The target was the regulatory protein GemA from Enterobacteriaceae.

Target sequence: MNRAQLLRVIHVARRELRLDEATYRQLLKTHCGGESLRVMSDSQLAKAFAVMKKQGFKVTSKEPPSYDKQSAMIRALWKELASSGTVRDGSLSALNKVVQRQTGVARLEWLNNQQASQVIEQLKKWLARVGRRR

Starting minibinder sequence: SPLTPDERLAEESARRLEAIKERYLHDAAGFERAFEELMQDWERRAAALQGQEVDLYDEQNLSEPTQRAQKYLLANMFAMMELHERQRRAAQ

Predicted starting complex, target first:
């Protein structure tokens, strides 16, 4: 990991751990040999990142950012199908398989407006069928 | 409602990252170069959206889409570095 990468992840780790300034500076001083990342060597920065991990920082990716209203509607309809017991696997991965089968597009967030409307309509029809008596 | 500029940038950057991951799945050097280009482009554009010179890494009041994009980009960089390291060890 180069210096730029180390600086980026250390700063994000401080923010995610919600460390106040005094605590953060003390951790750097105690464990890494400096009070400011600007003057630290690459070795000192590597120690700083290791300290952030020991403090509980996890480098994880859960979900890509998605703010599209159609995508949000699709996820909401899928959640309703899962909560009704109709769909056993309510994960995003399972939803993307359905999306791919219906549209040929591998990811929900890659749908154009027409494709997203098609998926919404199909999920609404599915939910409506489940709500009727058998 | 249409997406805000920072929401749009977050979604665009995530899509570009996923494309880079797929393209360089077996090319650590290629991924590193493409990721750095994406990361610098994202940093420039995210800072411009703040309307003044800001340090994205010291600013505690970043918008939610900006924070989410930052975390997503870096988390996936780390995951790809680990993947490429495993591939390198398996090839030895």
């Amino acid at each position: 990991m180069n210096r730029a990468q180390l600086l980026r992840v250390i700063h994000v780790a401080r923010r995610e751990l919600r460390l106040d300034e005094a605590t953060y500076r003390q951790l750097l001083k105690t464990h890494c040999g400096g009070e400011s990342l600007r003057v630290m060597s690459d070795s000192q920065l590597a120690k700083a990142f290791a300290v952030m991990k020991k403090q509980g920082f996890k480098v994880t990716s859960k979900e890509p950012p998605s703010y599209d209203k159609q995508s949000a509607m699709i996820r909401a309809l899928w959640k309703e199908l899962a909560s009704s017991g109709t769909v056993r696997d309510g994960s995003l991965s399972a939803l993307n398989k359905v999306v791919q089968r219906q549209t040929g597009v591998a990811r929900l967030e890659w749908l154009n407006n027409q494709q997203a409307s098609q998926v919404i309509e199909q999920l609404k029809k599915w939910l409506a069928r489940v709500g009727r008596r058998r | 409602s249409p997406l805000t500029p920072d929401e749009r940038l977050a979604e665009e950057s995530a899509r570009r990252l996923e494309a880079i991951k797929e393209r360089y799945l077996h090319d650590a050097a290629g991924f590193e170069r493409a990721f750095e280009e994406l990361m610098q482009d994202w940093e420039r554009r995210a800072a411009a959206l703040q309307g003044q010179e800001v340090d994205l890494y010291d600013e505690q009041n970043l918008s939610e889409p900006t924070q989410r994009a930052q975390k997503y980009l870096l988390a996936n960089m780390f995951a790809m570095m680990e993947l490429h390291e495993r591939q390198r060890r398996a090839a030895q």

All structures and binding outcomes were predicted from modelled interfaces, and none was measured.

## Candidate 1: F78M

In the starting design, which served as the first reference, Phe78 of binder helix 3 lay against target Met1, Phe49 and Val59. Tighter binding was computed for F78M, and the candidate became the reference. Methionine kept the contacts with target Phe49 and Val59 and reached Val9 in place of Met1. A flexible aliphatic chain probably fitted this hydrophobic patch better than a rigid ring.

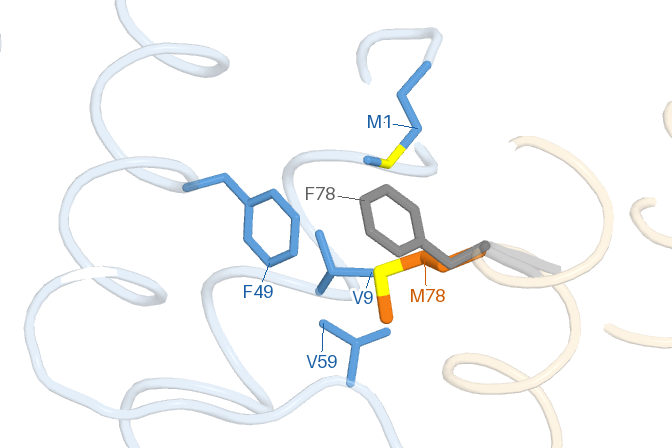
F78M, with the old side chain in gray, the new one in orange, and target Met1, Val9, Phe49 and Val59 in blue. Here and below, any dashes link polar atoms that lie close in one sampled model; the discussion ignores those that don't recur across predictions.

## Candidate 2: E32M

Glu32, in binder helix 2, only grazed target Asn2 and Gln5. With E32M applied, predicted binding was reduced, and the change was dropped. Methionine made marginal contact with target Gln5, while binder Ala10 lost its contact with target Pro65. A long nonpolar chain may have been ill suited to this polar edge, although such faint contacts explain little.

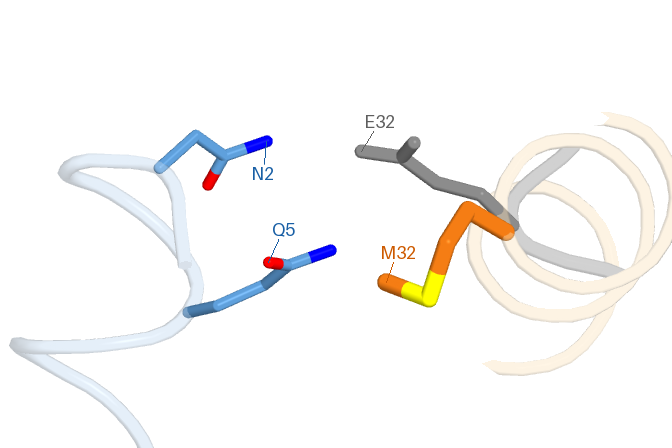
E32M beside target Asn2 and Gln5.

## Candidate 3: P65L

The binder's Pro65, early in helix 3, rested against target Tyr67. Given P65L, the candidate was expected to bind about as well as the reference, which was retained. Leucine found no lasting partner, and binder Glu11 lost its hold on target Ser66 and the Tyr67 backbone. Binder Arg68 gained contact with target Glu109, but binder Glu64 came close to the same negative charge, so gains and losses may have cancelled.

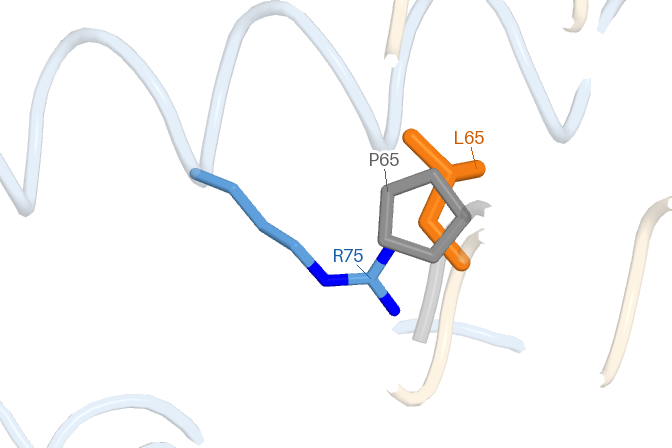
P65L near target Arg75, with the old binder superposed on the new pose.

## Candidate 4: E64L

Glu64, in binder helix 3, formed a hydrogen bond with target Tyr67. When E64L was introduced, binding was predicted to stay about the same, and the change was not kept. Leucine could not form that bond and merely brushed target Asp68, Glu109 and Leu111, suggesting that the bond had contributed little.

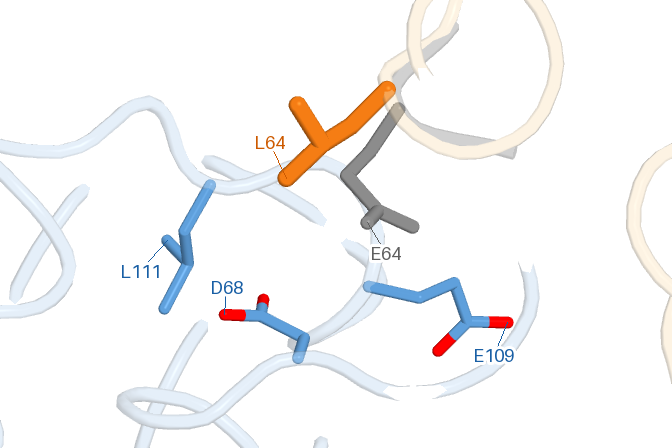
E64L with target Asp68, Glu109 and Leu111, the old binder overlaid on the new pose.

## Candidate 5: E32T

E32T placed a short polar residue at binder position 32, where glutamate had skimmed target Asn2 and Gln5. Computed binding was essentially unaltered, and the reference stood. Threonine, like methionine, made only faint contact with target Gln5. The negative charge therefore seemed dispensable, and the setback with methionine more likely reflected that side chain's own character.

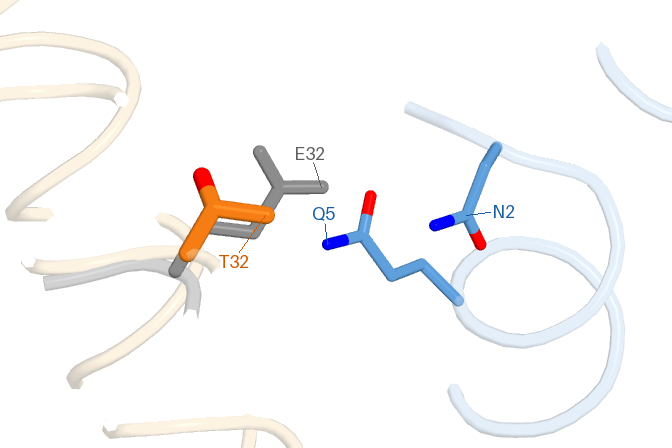
E32T beside target Asn2 and Gln5.

## Candidate 6: E11R

Glu11, in binder helix 1, contacted target Ser66 and Tyr67 and hydrogen-bonded to the backbone of Tyr67 and Asp68. With the charge reversed by E11R, predicted binding was maintained, and glutamate was retained. Arginine lay along target Tyr67, formed a salt bridge with Asp68 and bonded to the backbone of Leu108 and Glu109. The pose shifted, however, separating binder Leu3 and Glu7 from target Tyr67 and binder Ala10 from target Pro65, which plausibly offset the new bonds.

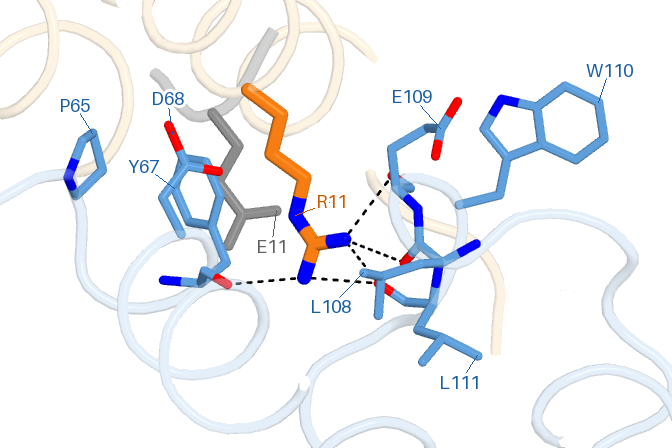
E11R among target residues including Tyr67, Asp68, Leu108 and Glu109.

## Candidate 7: L3F

Leu3, in the binder's N-terminal loop, leaned on target Tyr67. The L3F candidate was expected to match the reference in binding and was not adopted. Phenylalanine met the same tyrosine, while binder Arg68 lost contact with target Pro65. An aromatic ring apparently offered no net advantage here.

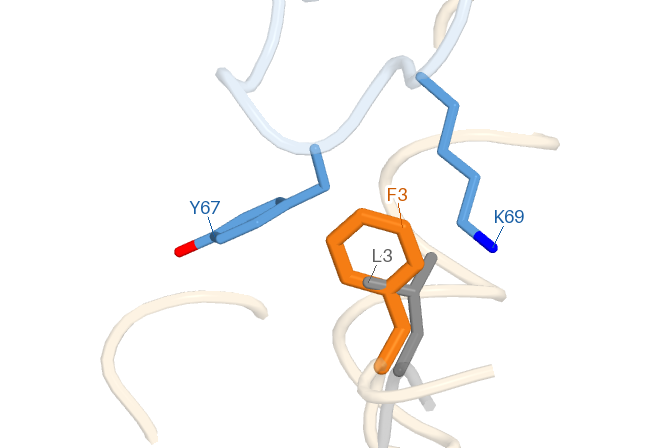
L3F with target Tyr67 and Lys69, the old binder superposed on the new pose.

## Candidate 8: L3D

L3D replaced the same binder leucine, a hydrophobic neighbour of target Tyr67, with a short acidic residue. Binding was predicted to remain much the same, so the reference was unchanged. Aspartate made no stable contact, and in a shifted pose binder Glu7, Ala10 and Glu11 parted from target Tyr67, Pro65 and Ser66, respectively. Tolerance of both phenylalanine and aspartate suggested that position 3 mattered little.

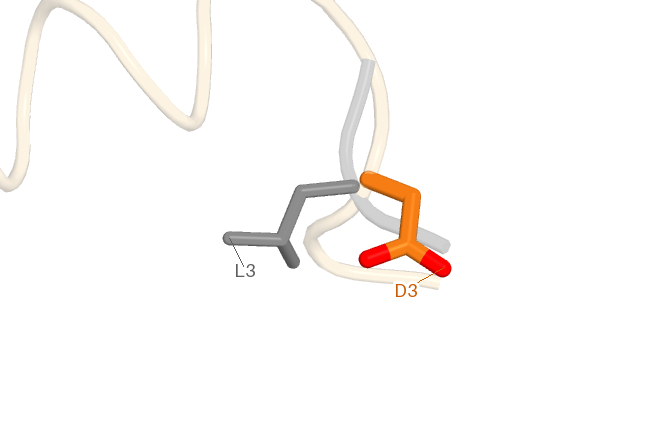
L3D, with the old binder overlaid on the new pose and no target residue near enough to draw.

## Candidate 9: M81Q

Met81, in binder helix 3, sat against target Met1. For M81Q, the computation gave tighter binding, and the change joined F78M in the reference. Glutamine exchanged the nonpolar contact for a hydrogen bond to target Gln5, and binder Glu32 also gained a hydrogen bond to that residue. An amide can both donate and accept such bonds, and this small polar network probably accounted for the gain.

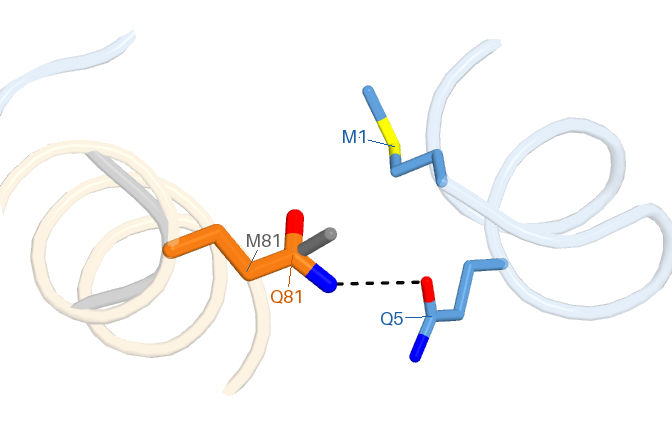
M81Q with target Met1 and Gln5, the old binder superposed on the new pose.

## Candidate 10: M78L

In the new reference, binder Met78 contacted target Met1, Val9, Phe49 and Val59. With M78L applied, modelled binding was preserved, and methionine stayed. Leucine reached the same residues, although binder Met77 lost contact with target Met1. The patch appeared to accept either aliphatic side chain, with no particular need for sulfur.

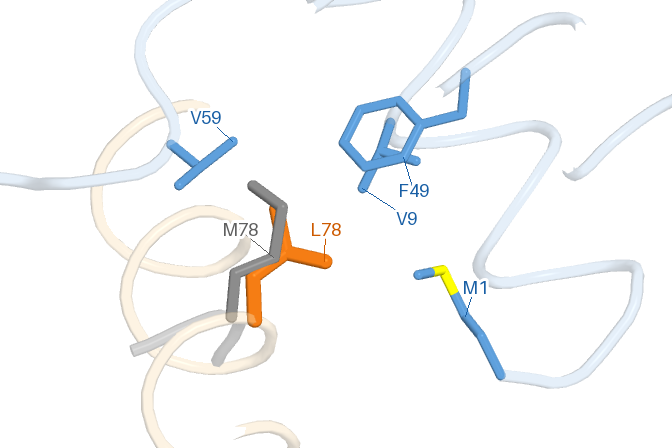
M78L against target Met1, Val9, Phe49 and Val59.

## Candidate 11: S1L

Ser1, at the binder's N-terminus, had no persistent contact with the target. Given S1L, the candidate was expected to equal the reference in binding and was set aside. Leucine nevertheless met target Asp68, Gln70 and Ala116 and formed a main-chain hydrogen bond with Leu111, while binder Glu64 settled against target Tyr67. The cost of ordering a loose terminus may have consumed the benefit.

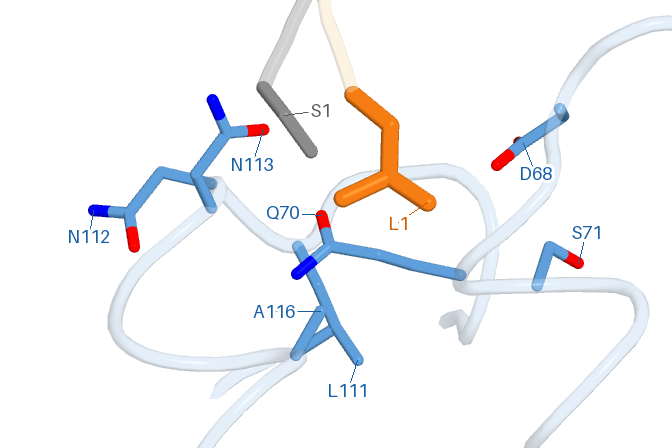
S1L near target Asp68, Gln70, Leu111 and Ala116, the old binder overlaid on the new pose.

## Candidate 12: M39S

Met39, in binder helix 2, lay alongside target Arg8. When M39S was introduced, binding was predicted to weaken, and the change was rejected. Serine scarcely reached the arginine, and binder Arg68 lost a hydrogen bond to the backbone of target Pro64. Arginine has an aliphatic stem beneath its charged tip, which methionine could presumably cover and a small polar residue could not.

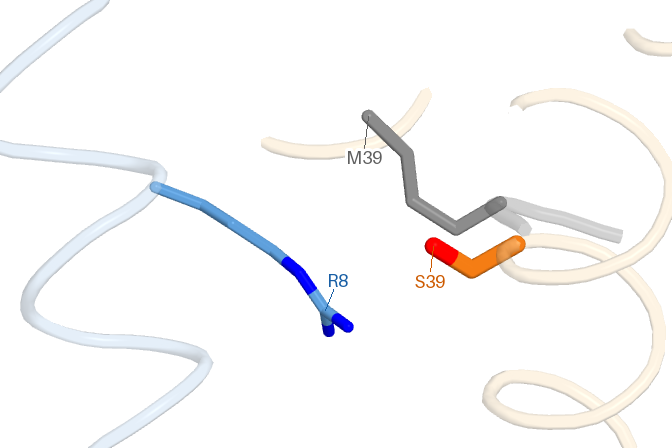
M39S beside target Arg8.

## Candidate 13: L62Y

Leu62, in the binder loop preceding helix 3, made only glancing contact with target Arg15. Stronger binding was computed for L62Y, which was carried forward with F78M+M81Q. Tyrosine engaged that arginine just as lightly, so its own contacts did not explain the result.

Elsewhere, binder Asp55 formed a salt bridge with target Arg38, and binder Leu56 and Glu43 gained packing against target Ala4 and Arg8, respectively. Binder Tyr57 left target Arg8 and His11, and binder Ala10 left target Pro65. The tyrosine may thus have acted indirectly, by favoring a different arrangement of the loop.

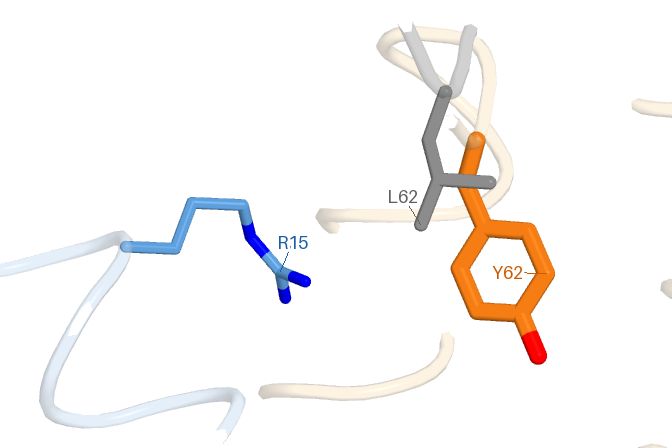
L62Y near target Arg15, with the old binder superposed on the new pose.

## Candidate 14: Q67W

Gln67, in binder helix 3, lay against target Arg15 and hydrogen-bonded to it through the binder backbone. With Q67W in place, predicted binding was maintained, and the reference stood. Tryptophan covered target Arg15 and Glu16, and that arginine gained a salt bridge with binder Glu64 and a bond to the backbone of binder Tyr62. Binder Gln70, however, lost its hydrogen bond to the arginine, and binder Lys71 its packing against target Glu16. The bulky ring seemed to redistribute interactions without net benefit.

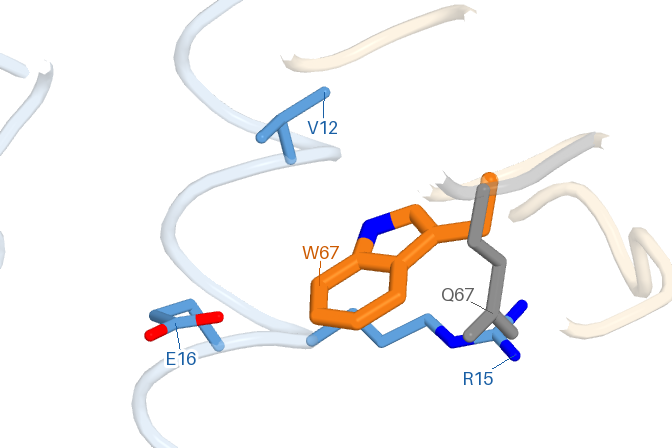
Q67W with target Val12, Arg15 and Glu16, the old binder overlaid on the new pose.

## Candidate 15: E7A

Glu7, in binder helix 1, touched target Tyr67. The E7A candidate was expected to bind on a par with the reference and was not taken forward. Alanine made no lasting contact, and binder Ala75 parted from target Thr60. Neither lost contact appeared important.

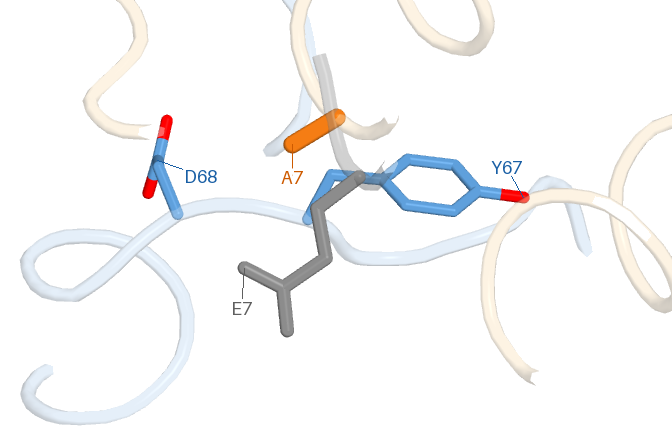
E7A near target Tyr67 and Asp68.

## Candidate 16: E7I

E7I substituted a branched hydrophobic residue for the same binder glutamate beside target Tyr67. Binding was again predicted to stay level, and glutamate remained. Isoleucine preserved the tyrosine contact, while binder Ala75 again lost target Thr60. Since acidic, small and bulky nonpolar residues fared alike, position 7 was probably peripheral.

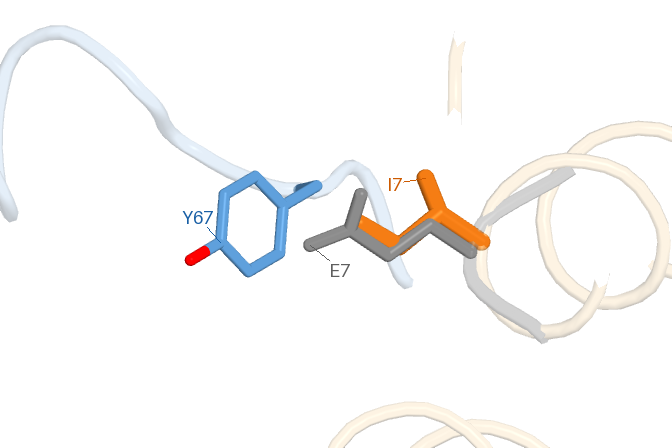
E7I beside target Tyr67.

## Candidate 17: E36N

Glu36, in binder helix 2, formed a salt bridge with target Arg8. No appreciable difference in binding was computed for E36N, and the change was not kept. The shorter, neutral asparagine only brushed the arginine, and binder Ala75 lost contact with target Thr60. Binder Glu43, which also paired with target Arg8, may have supplied enough countercharge alone.

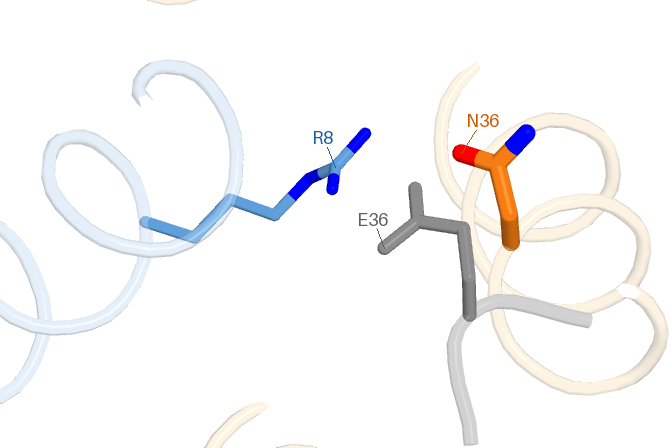
E36N beside target Arg8.

## Candidate 18: M77V

Met77, in binder helix 3, rested on target Met1 and Gln5. With M77V applied, predicted binding was reduced, and methionine was retained. Valine hardly reached target Gln5, the hydrogen bond from binder Glu32 to that residue disappeared, and binder Met78 lost target Val9. The short, β-branched side chain probably left a gap that also loosened neighbouring contacts.

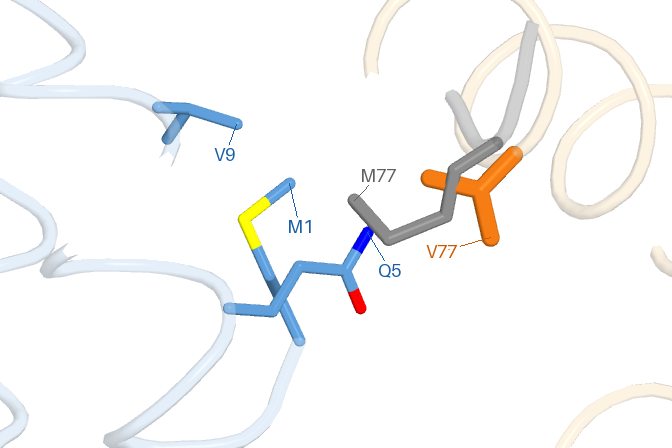
M77V with target Met1, Gln5 and Val9.

## Candidate 19: K71F

Lys71, in binder helix 3, lay across target Val12 and Glu16 and formed a salt bridge with the latter. Given K71F, the candidate was expected to equal the reference in binding and was not adopted. Phenylalanine kept both neighbours and extended to target Phe57 and Ser61. Binder Asp58 also paired with target Arg38, while binder Ala75 lost target Thr60. The added contacts plausibly compensated for the missing lysine salt bridge.

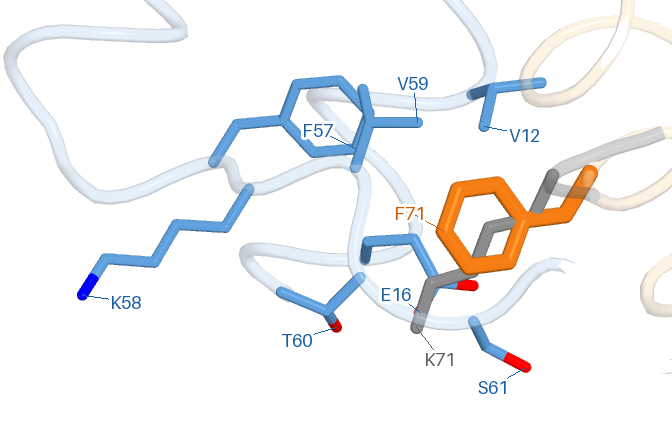
K71F among target residues including Val12, Glu16, Phe57 and Ser61.

## Final design and preferences of the target

The best design overall carried F78M+M81Q+L62Y, and its predicted binding was far better than that of the starting design, with a confidently modelled interface.

Final sequence: SPLTPDERLAEESARRLEAIKERYLHDAAGFERAFEELMQDWERRAAALQGQEVDLYDEQNYSEPTQRAQKYLLANMMAMQELHERQRRAAQ

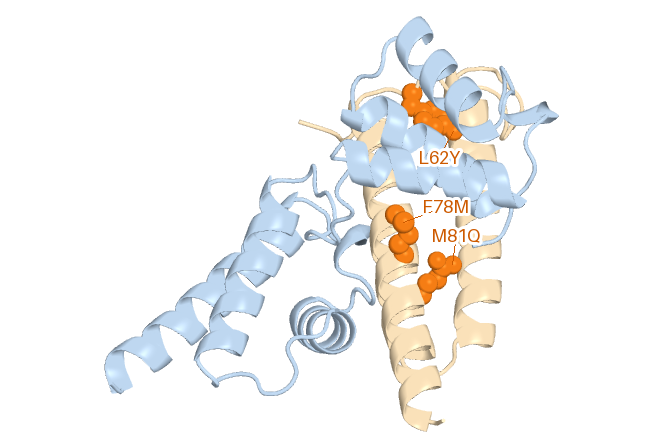
The final complex, with the target in pale blue, the binder in pale orange and the side chains that differ from the start as orange spheres.

The predictions favored a binder anchored on the N-terminal helix of GemA and the adjoining hydrophobic patch. Binder position 78 was best filled by an aliphatic residue, methionine or leucine, against target Val9, Phe49 and Val59. Long nonpolar side chains were preferred at position 77, over target Met1 and Gln5, and at position 39, along target Arg8. Position 81 benefited from a glutamine able to hydrogen-bond with target Gln5. Tyrosine was favored at position 62, perhaps through its effect on the loop, where binder Asp55 and Glu59 ultimately paired with target Arg38 and Arg14.

The changes to avoid, according to the models, were shortening binder Met39 or Met77, restoring phenylalanine at position 78 and placing methionine at position 32. The binder positions tested around target Tyr67 tolerated varied chemistry, and the salt bridges of binder Glu36 and Lys71 were individually replaceable. New contacts from positions 1, 11 and 67 brought no predicted gain in binding, so added contact alone was a poor guide to improvement.